Side-chain replacements in a minibinder against 3-dehydroquinate dehydratase

The target was 3-dehydroquinate dehydratase, with this sequence: MEHILIDTIHQAMGNTHFIIINPAAFTHTSVALRDAVLSVGIPFIEVHLSNVYAREPFRHHSFFSDKAVGVICGLGADGYEFALIAAARCLQLDTN

The starting minibinder had this sequence: SPTRRELVRAAEDVPVVTIRLIIQARSPAADRRREARAIERRLPSPRPVRAAILPGGVLVLTFRFAVGADGRFRQVPADGYERVV

Folding the sequences together gives this model.
């Protein structure tokens, strides 16, 4: 449900350094979820299990992709692991 | 020489990073708990310190890492870092 996602995003404020989000169909429909994600100021990666670009034209637009650190799609659940590695890298601590 | 685990414990002030994986599950009719477990099994390491299944099929997996001086992520034990963070 949309309001559960919005509440979850709001509750991340102040205690979360990076978000990885798969908003499913809300990717293409939810201005409210977009506003919630942007309002908390936490960097995020957008993930989809399927290749949304190989599907219906309405799936090609995302309310999140213009503000996301990056988008991972079409790699199934492995995409979540790749997003975790990328998020950790983006939060980088000095390796030297 | 101290082990890597001992070095992490000795450096309690090492920053802790929290990453949340937030997923709108695909089907309301699907077994939400089964779906969450399937996702967790595909995340080889690090494992989440918390997994929550919320109303409306929202899954929240929380990951915490300590980052050592060498820049490598290490899983933070759930019982060890809740009191520090």
């Amino acid at each position: 449900m949309e309001h559960i996602l919005i509440d979850t995003i709001h509750q991340a404020m102040g205690n979360t350094h990076f978000i990885i989000i798969n908003p499913a169909a809300f990717t293409h429909t939810s201005v409210a979820l977009r506003d919630a994600v942007l309002s908390v100021g936490i960097p995020f990666i957008e993930v989809h299990l399927s290749n949304v670009y190989a599907r219906e034209p309405f799936r090609h637009h995302s309310f999140f992709s213009d503000k996301a650190v990056g988008v991972i799609c079409g790699l199934g659940a492995d995409g979540y692991e790749f997003a975790l590695i990328a998020a950790a890298r983006c939060l980088q601590l000095d390796t030297n | 020489s101290p082990t890597r685990r001992e070095l992490v414990r000795a450096a309690e002030d090492v920053p802790v990073v929290t990453i949340r994986l937030i997923i709108q599950a695909r089907s309301p009719a699907a077994d939400r708990r089964r779906e969450a477990r399937a996702i967790e099994r595909r995340l080889p390491s690090p494992r989440p310190v918390r997994a929550a299944i919320l109303p409306g099929g929202v899954l929240v997996l929380t990951f915490r890492f300590a980052v050592g001086a060498d820049g490598r992520f290490r899983q933070v034990p759930a019982d060890g870092y809740e009191r520090v963070v």

All structures and binding outcomes described here were computed, and none was measured.

Introducing the replacement of isoleucine 39 to methionine into the binder left its predicted affinity for the target essentially unchanged. Ile39, in the second helix, had rested against target Tyr80, whereas Met39 only grazed that residue. Loosening this hydrophobic contact appeared to cost little. The starting design remained the running best.

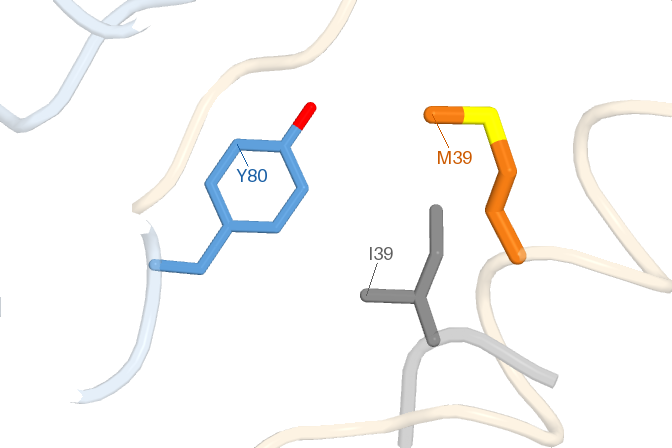
Isoleucine 39 to methionine beside target Tyr80, with the old side chain in gray, the new one in orange and the target residue in blue. Here and below, any dashes link polar atoms that lie close in one sampled model; the text follows the consensus of the predictions, so the two can differ.

After the replacement of proline 46 to phenylalanine, the predicted affinity was higher. Pro46, in a binder loop, had made no lasting contact with the target, but Phe46 lay against target Glu81, Leu84 and Ile85. Nearby, binder Leu43 reached target Leu84, and binder Ser45 formed backbone and side-chain hydrogen bonds to target Glu81. The aromatic ring probably covered an exposed hydrophobic patch on this target helix, and removing the proline may also have let the loop settle closer. This candidate became the running best.

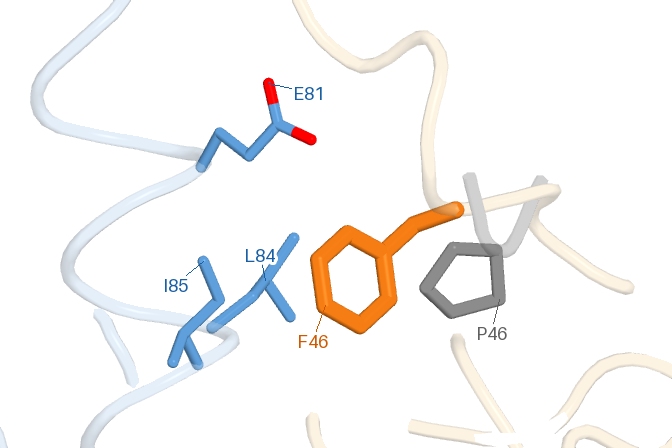
Proline 46 to phenylalanine, with target Glu81, Leu84 and Ile85.

The arginine 26 to tryptophan candidate was predicted to bind about as well as the running best. Arg26, a binder loop residue, had only brushed target Ala24, while Trp26 packed against it. An alanine offers a large ring little surface to bury, which may explain why the closer contact brought no clear benefit. The replacement was not kept.

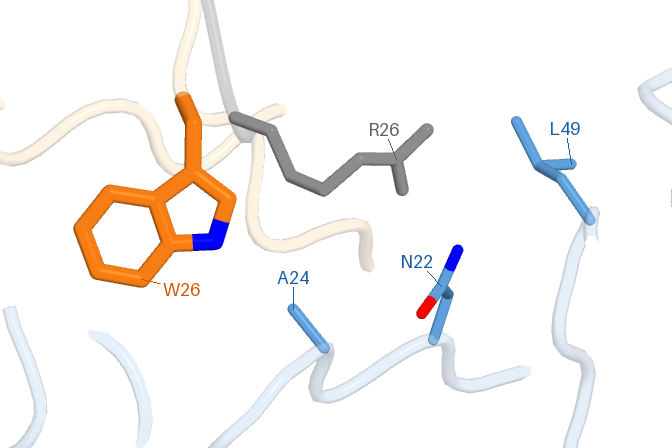
Arginine 26 to tryptophan, with target Asn22, Ala24 and Leu49.

Compared with the running best, isoleucine 19 to tryptophan together with phenylalanine 63 to tyrosine was predicted to reduce affinity. Ile19, on the binder's first strand, had sat among target Phe18, Ile20, Leu84, Ala87, Ala88 and Leu91, and Trp19 retained all of these except Ile20. On the third strand, Tyr63 met target Leu84 as Phe63 had. The tryptophan may have been too bulky for this hydrophobic recess, or the tyrosine hydroxyl poorly suited to its surroundings, but the effects could not be separated. Both replacements were dropped.

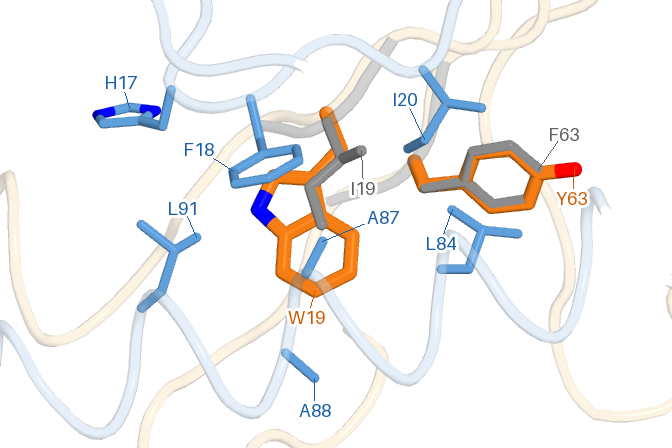
Isoleucine 19 to tryptophan and phenylalanine 63 to tyrosine, with target residues including Phe18, Ile20, Leu84 and Leu91.

The pairing of isoleucine 22 to alanine with phenylalanine 46 to valine was computed to be strongly affinity-reducing. Ala22 preserved the first strand's backbone hydrogen bonds to target Ile20 and Asn22 but lost the side-chain contact with target Thr8, which binder Val60 took up. Val46 reached target Leu84 but no longer Glu81 or Ile85. Binder Gln24 also let go of target Met1 and Leu5, and binder Ser45 lost its backbone hydrogen bond to target Glu81. Both smaller side chains probably buried less surface, although the share of each was unresolved. Neither was carried forward.

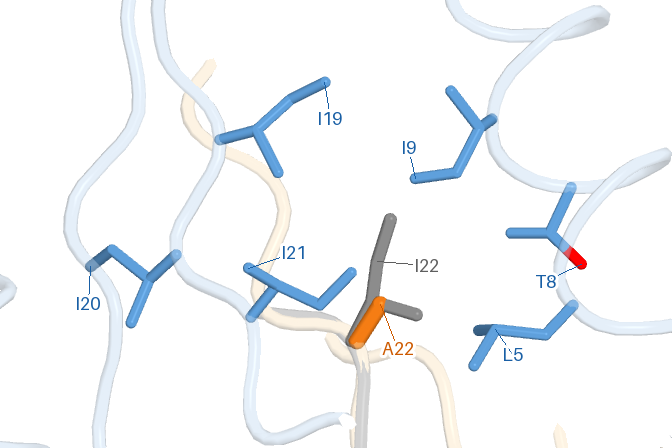
Isoleucine 22 to alanine, with target residues including Leu5, Thr8 and Ile20.

Changing leucine 21 to glutamine decreased the binder's predicted affinity. Leu21, on the first strand, had packed against target Ile20 and Tyr80. Gln21 kept those contacts, added target Leu84 and hydrogen-bonded to the Tyr80 backbone, but target Glu81 lost its contact with binder Pro44 and its bond to the binder's Ser45 backbone. Burying a polar amide among hydrophobic residues probably cost more than the new hydrogen bond returned. Leu21 was retained.

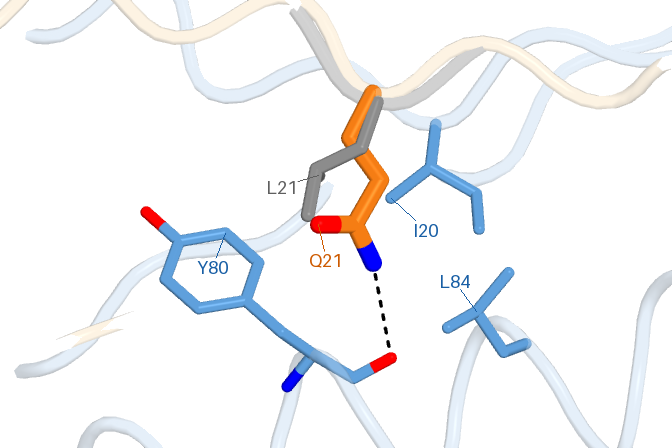
Leucine 21 to glutamine, with target Ile20, Tyr80 and Leu84.

After the replacement of proline 55 to serine, the modelled affinity was about the same. Pro55, in a binder loop, had leaned on target Ile4, and Ser55 made only marginal contact there. The proline ring therefore seemed to contribute little at this site. The running best was unchanged.

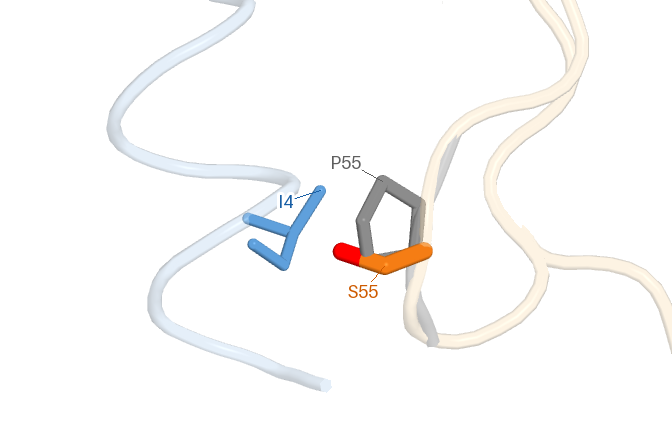
Proline 55 to serine, with target Ile4.

The arginine 42 to isoleucine candidate was predicted to bind the target worse. From the binder's second helix, Arg42 had lain against target Ala77 and formed a salt bridge with target Asp78. Ile42 gave up both and met target Tyr80 instead, while binder Pro44 and the Ser45 backbone lost their hold on target Glu81. A short hydrophobic side chain apparently could not stand in for a long, positively charged one beside this acidic stretch. Arg42 was retained.

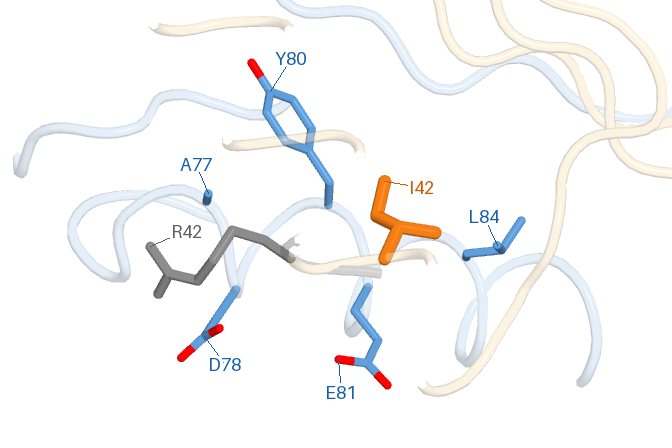
Arginine 42 to isoleucine, with target residues including Ala77, Asp78 and Tyr80.

Relative to the running best, valine 67 to lysine was predicted to enhance affinity. Neither side chain at this third-strand position touched the target consistently, so direct contacts did not explain the result. Elsewhere, binder Ser1 gained hydrogen bonds to the backbone of target Lys67 and Ala68, and binder Leu7 met target Cys90. Binder Val17 drew away from target Leu91, as did binder Ile19 from target Ile20 and Ala87. The effect may have been indirect, through a shift in how the binder sat. This candidate became the running best.

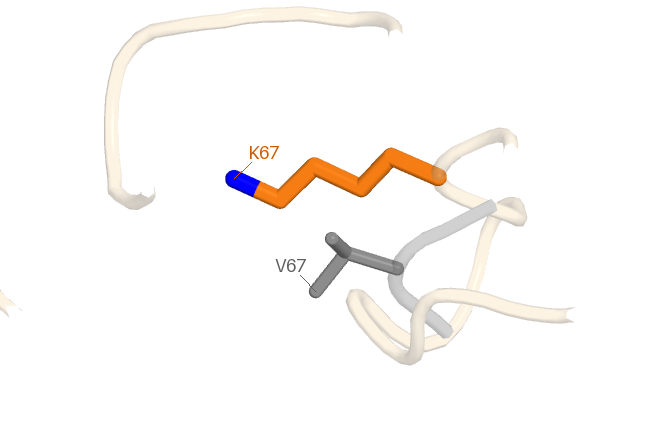
Valine 67 to lysine, with no target residue near enough to be drawn.

The prediction for arginine 4 to lysine was affinity-neutral. Arg4, in the binder's first helix, had hydrogen-bonded to the backbone of target Arg89 and rested on target Cys90. Lys4 only skimmed these residues and target Gln92, and binder Ser1 lost its bonds to target Lys67 and Ala68. These polar contacts near the binder's amino terminus thus appeared dispensable. The replacement was not adopted.

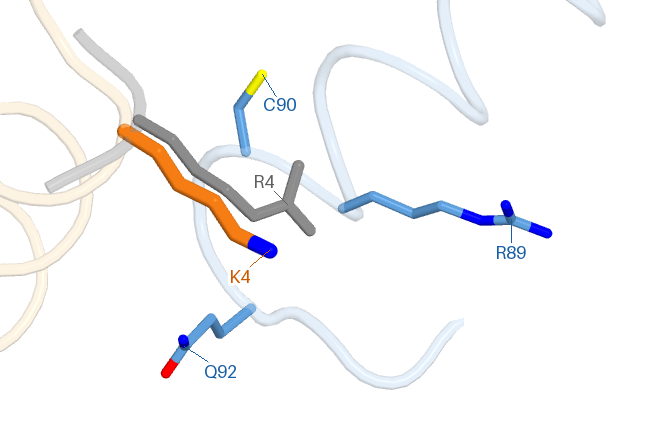
Arginine 4 to lysine, with target Arg89, Cys90 and Gln92.

Introducing arginine 26 to serine along with serine 45 to leucine, both in binder loops, left the predicted affinity about unchanged. Ser26 removed a positive charge from the vicinity of target Arg55 and made no persistent contact. Leu45 kept the backbone hydrogen bond to target Glu81 and traded the serine's side-chain bond for packing against target Glu81 and Ile85. Binder Ser1 lost its bond to target Lys67. The changes may each have been minor or may have offset one another, and neither replacement was kept.

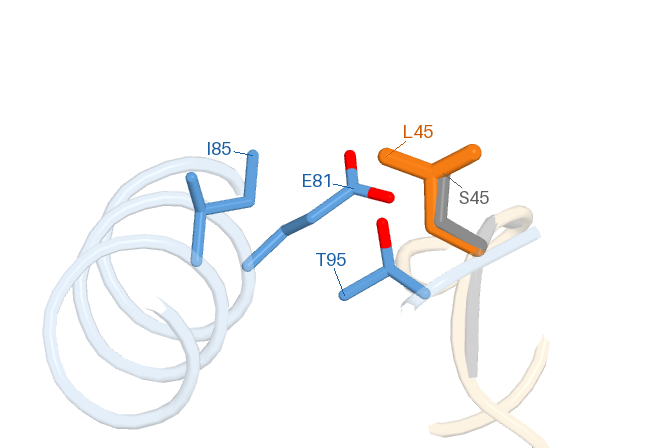
Serine 45 to leucine, with target Glu81, Ile85 and Thr95.

After the combined replacements of arginine 20 to isoleucine and phenylalanine 46 to proline, the computed affinity was much lower. On the first strand, Ile20 maintained the backbone pairing and touched target Thr16 and Ile19, but lacked the arginine's hydrogen bonds to target Asn15 and Thr16. Pro46 gave up target Glu81, Leu84 and Ile85 and scarcely reached Thr95. Among other shifts, binder Ser45 lost its backbone bond to target Glu81. Given the earlier gain from phenylalanine alone, its removal probably accounted for much of the decline, though position 20 may have contributed. The candidate was set aside.

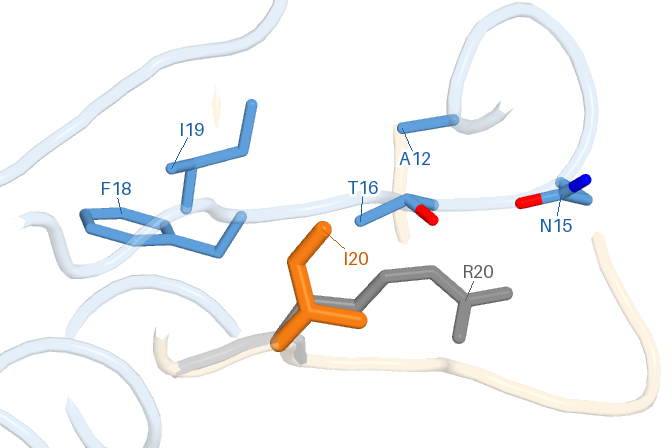
Arginine 20 to isoleucine, with target residues including Asn15, Thr16 and Ile19.

The candidate carrying alanine 11 to isoleucine and alanine 25 to leucine was predicted to bind the target better. Ala11, in the binder's first helix, had hardly reached target Leu91, whereas Ile11 packed against target His17 and Leu91. Loop position 25 had no stable target contact before or after. Target Leu91 also gained binder Val8 and lost binder Ile19, and binder Gln24 parted from target Leu5. Fuller hydrophobic packing at position 11 was a plausible cause, but neither replacement was examined alone. Both entered the running best.

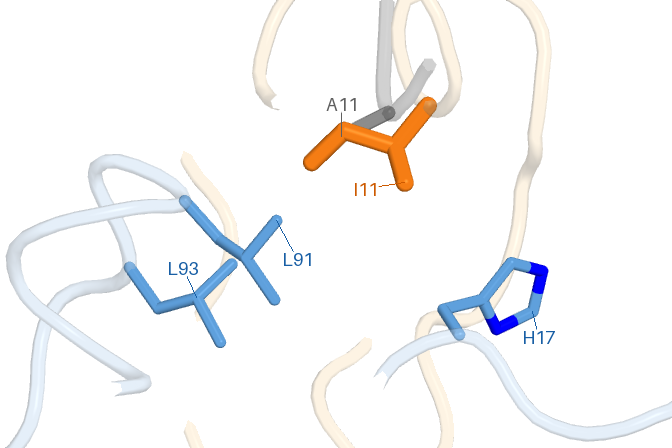
Alanine 11 to isoleucine, with target His17, Leu91 and Leu93.

Compared with the running best, leucine 54 to lysine was predicted to preserve affinity. Lys54, on the binder's second strand, kept the leucine's contact with target Ile4, added target Thr8 and hydrogen-bonded to target Gln11. Meanwhile, binder Gln24 lost target Phe26, and binder Gly56 lost its backbone bond with target Met1. The gains and losses may have balanced, and Leu54 was retained.

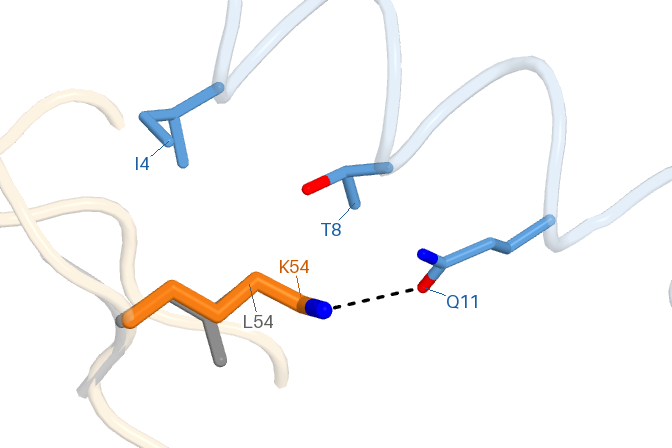
Leucine 54 to lysine, with target Ile4, Thr8 and Gln11.

Phenylalanine 73 to leucine was modelled as affinity-neutral. On the binder's fourth strand, either residue lay against target Leu93 and paired through its backbone with target Asp94. An aliphatic side chain seemed to serve as well as an aromatic one here. The running best kept Phe73.

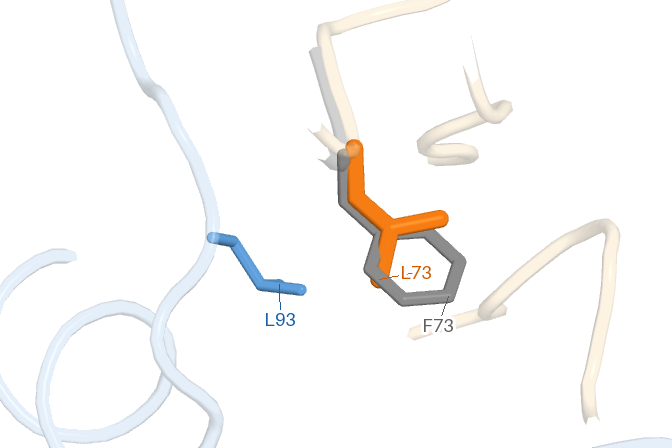
Phenylalanine 73 to leucine, with target Leu93.

Changing arginine 20 to lysine left the binder's expected affinity essentially unchanged. Lys20 still rested on target Thr16 and maintained the backbone bonds to target Phe18 and Ile20, but the side-chain hydrogen bonds to target Asn15 and Thr16 disappeared. Binder Arg26 also came near the like-charged target Arg55. The lost bonds therefore seemed to matter little, consistent with position 46 having driven the decline seen alongside isoleucine at this site. The replacement was not kept.

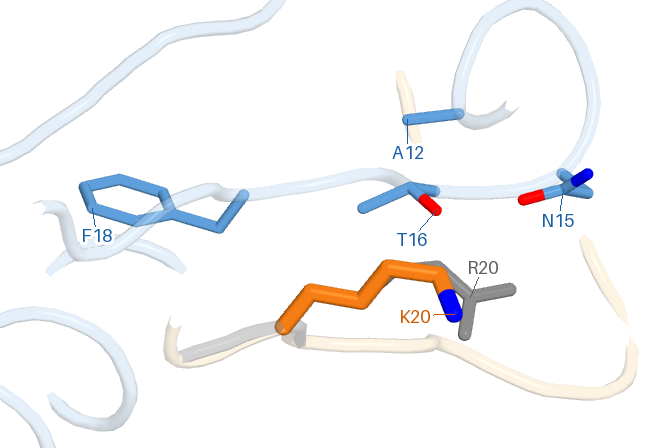
Arginine 20 to lysine, with target Ala12, Asn15, Thr16 and Phe18.

The best design overall carried proline 46 to phenylalanine, valine 67 to lysine, alanine 11 to isoleucine and alanine 25 to leucine. It was predicted to bind far better than the starting design, and its interface was modelled with confidence.

Its sequence was: SPTRRELVRAIEDVPVVTIRLIIQLRSPAADRRREARAIERRLPSFRPVRAAILPGGVLVLTFRFAKGADGRFRQVPADGYERVV

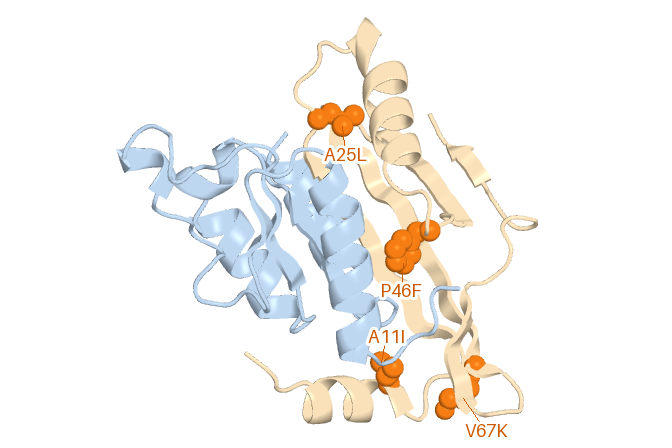
The whole final complex, with the target in pale blue, the binder in pale orange and the side chains that differ from the start as orange spheres.

Taken together, the predictions favored a binder whose first strand, through residues 18, 20, 22 and 24, paired backbone to backbone with the target from His17 to Asn22, with hydrophobic side chains covering the adjacent target helix from Tyr80 to Leu91. On the binder, they favored a large aromatic residue at 46 against target Leu84 and Ile85, a nonpolar residue at 21, and a long, positively charged residue at 42 opposite target Asp78. Isoleucine at 11, against target His17 and Leu91, was favored in combination with leucine at 25, and lysine at 67 was favored without any direct contact to explain it. Binder positions 4, 20, 26, 39, 54, 55 and 73 each tolerated a single replacement without clear gain or loss.

The predictions disfavored a polar amide at binder position 21 and the loss of the salt bridge at 42. On the evidence of paired replacements, they also argued against shrinking the side chains at 22 and 46, and against combining tryptophan at 19 with tyrosine at 63. Extra side-chain hydrogen bonds were no guarantee of higher predicted affinity, and the predictions instead favored well-fitted hydrophobic side chains around the paired strand, with a complementary charge at the acidic end of the target helix.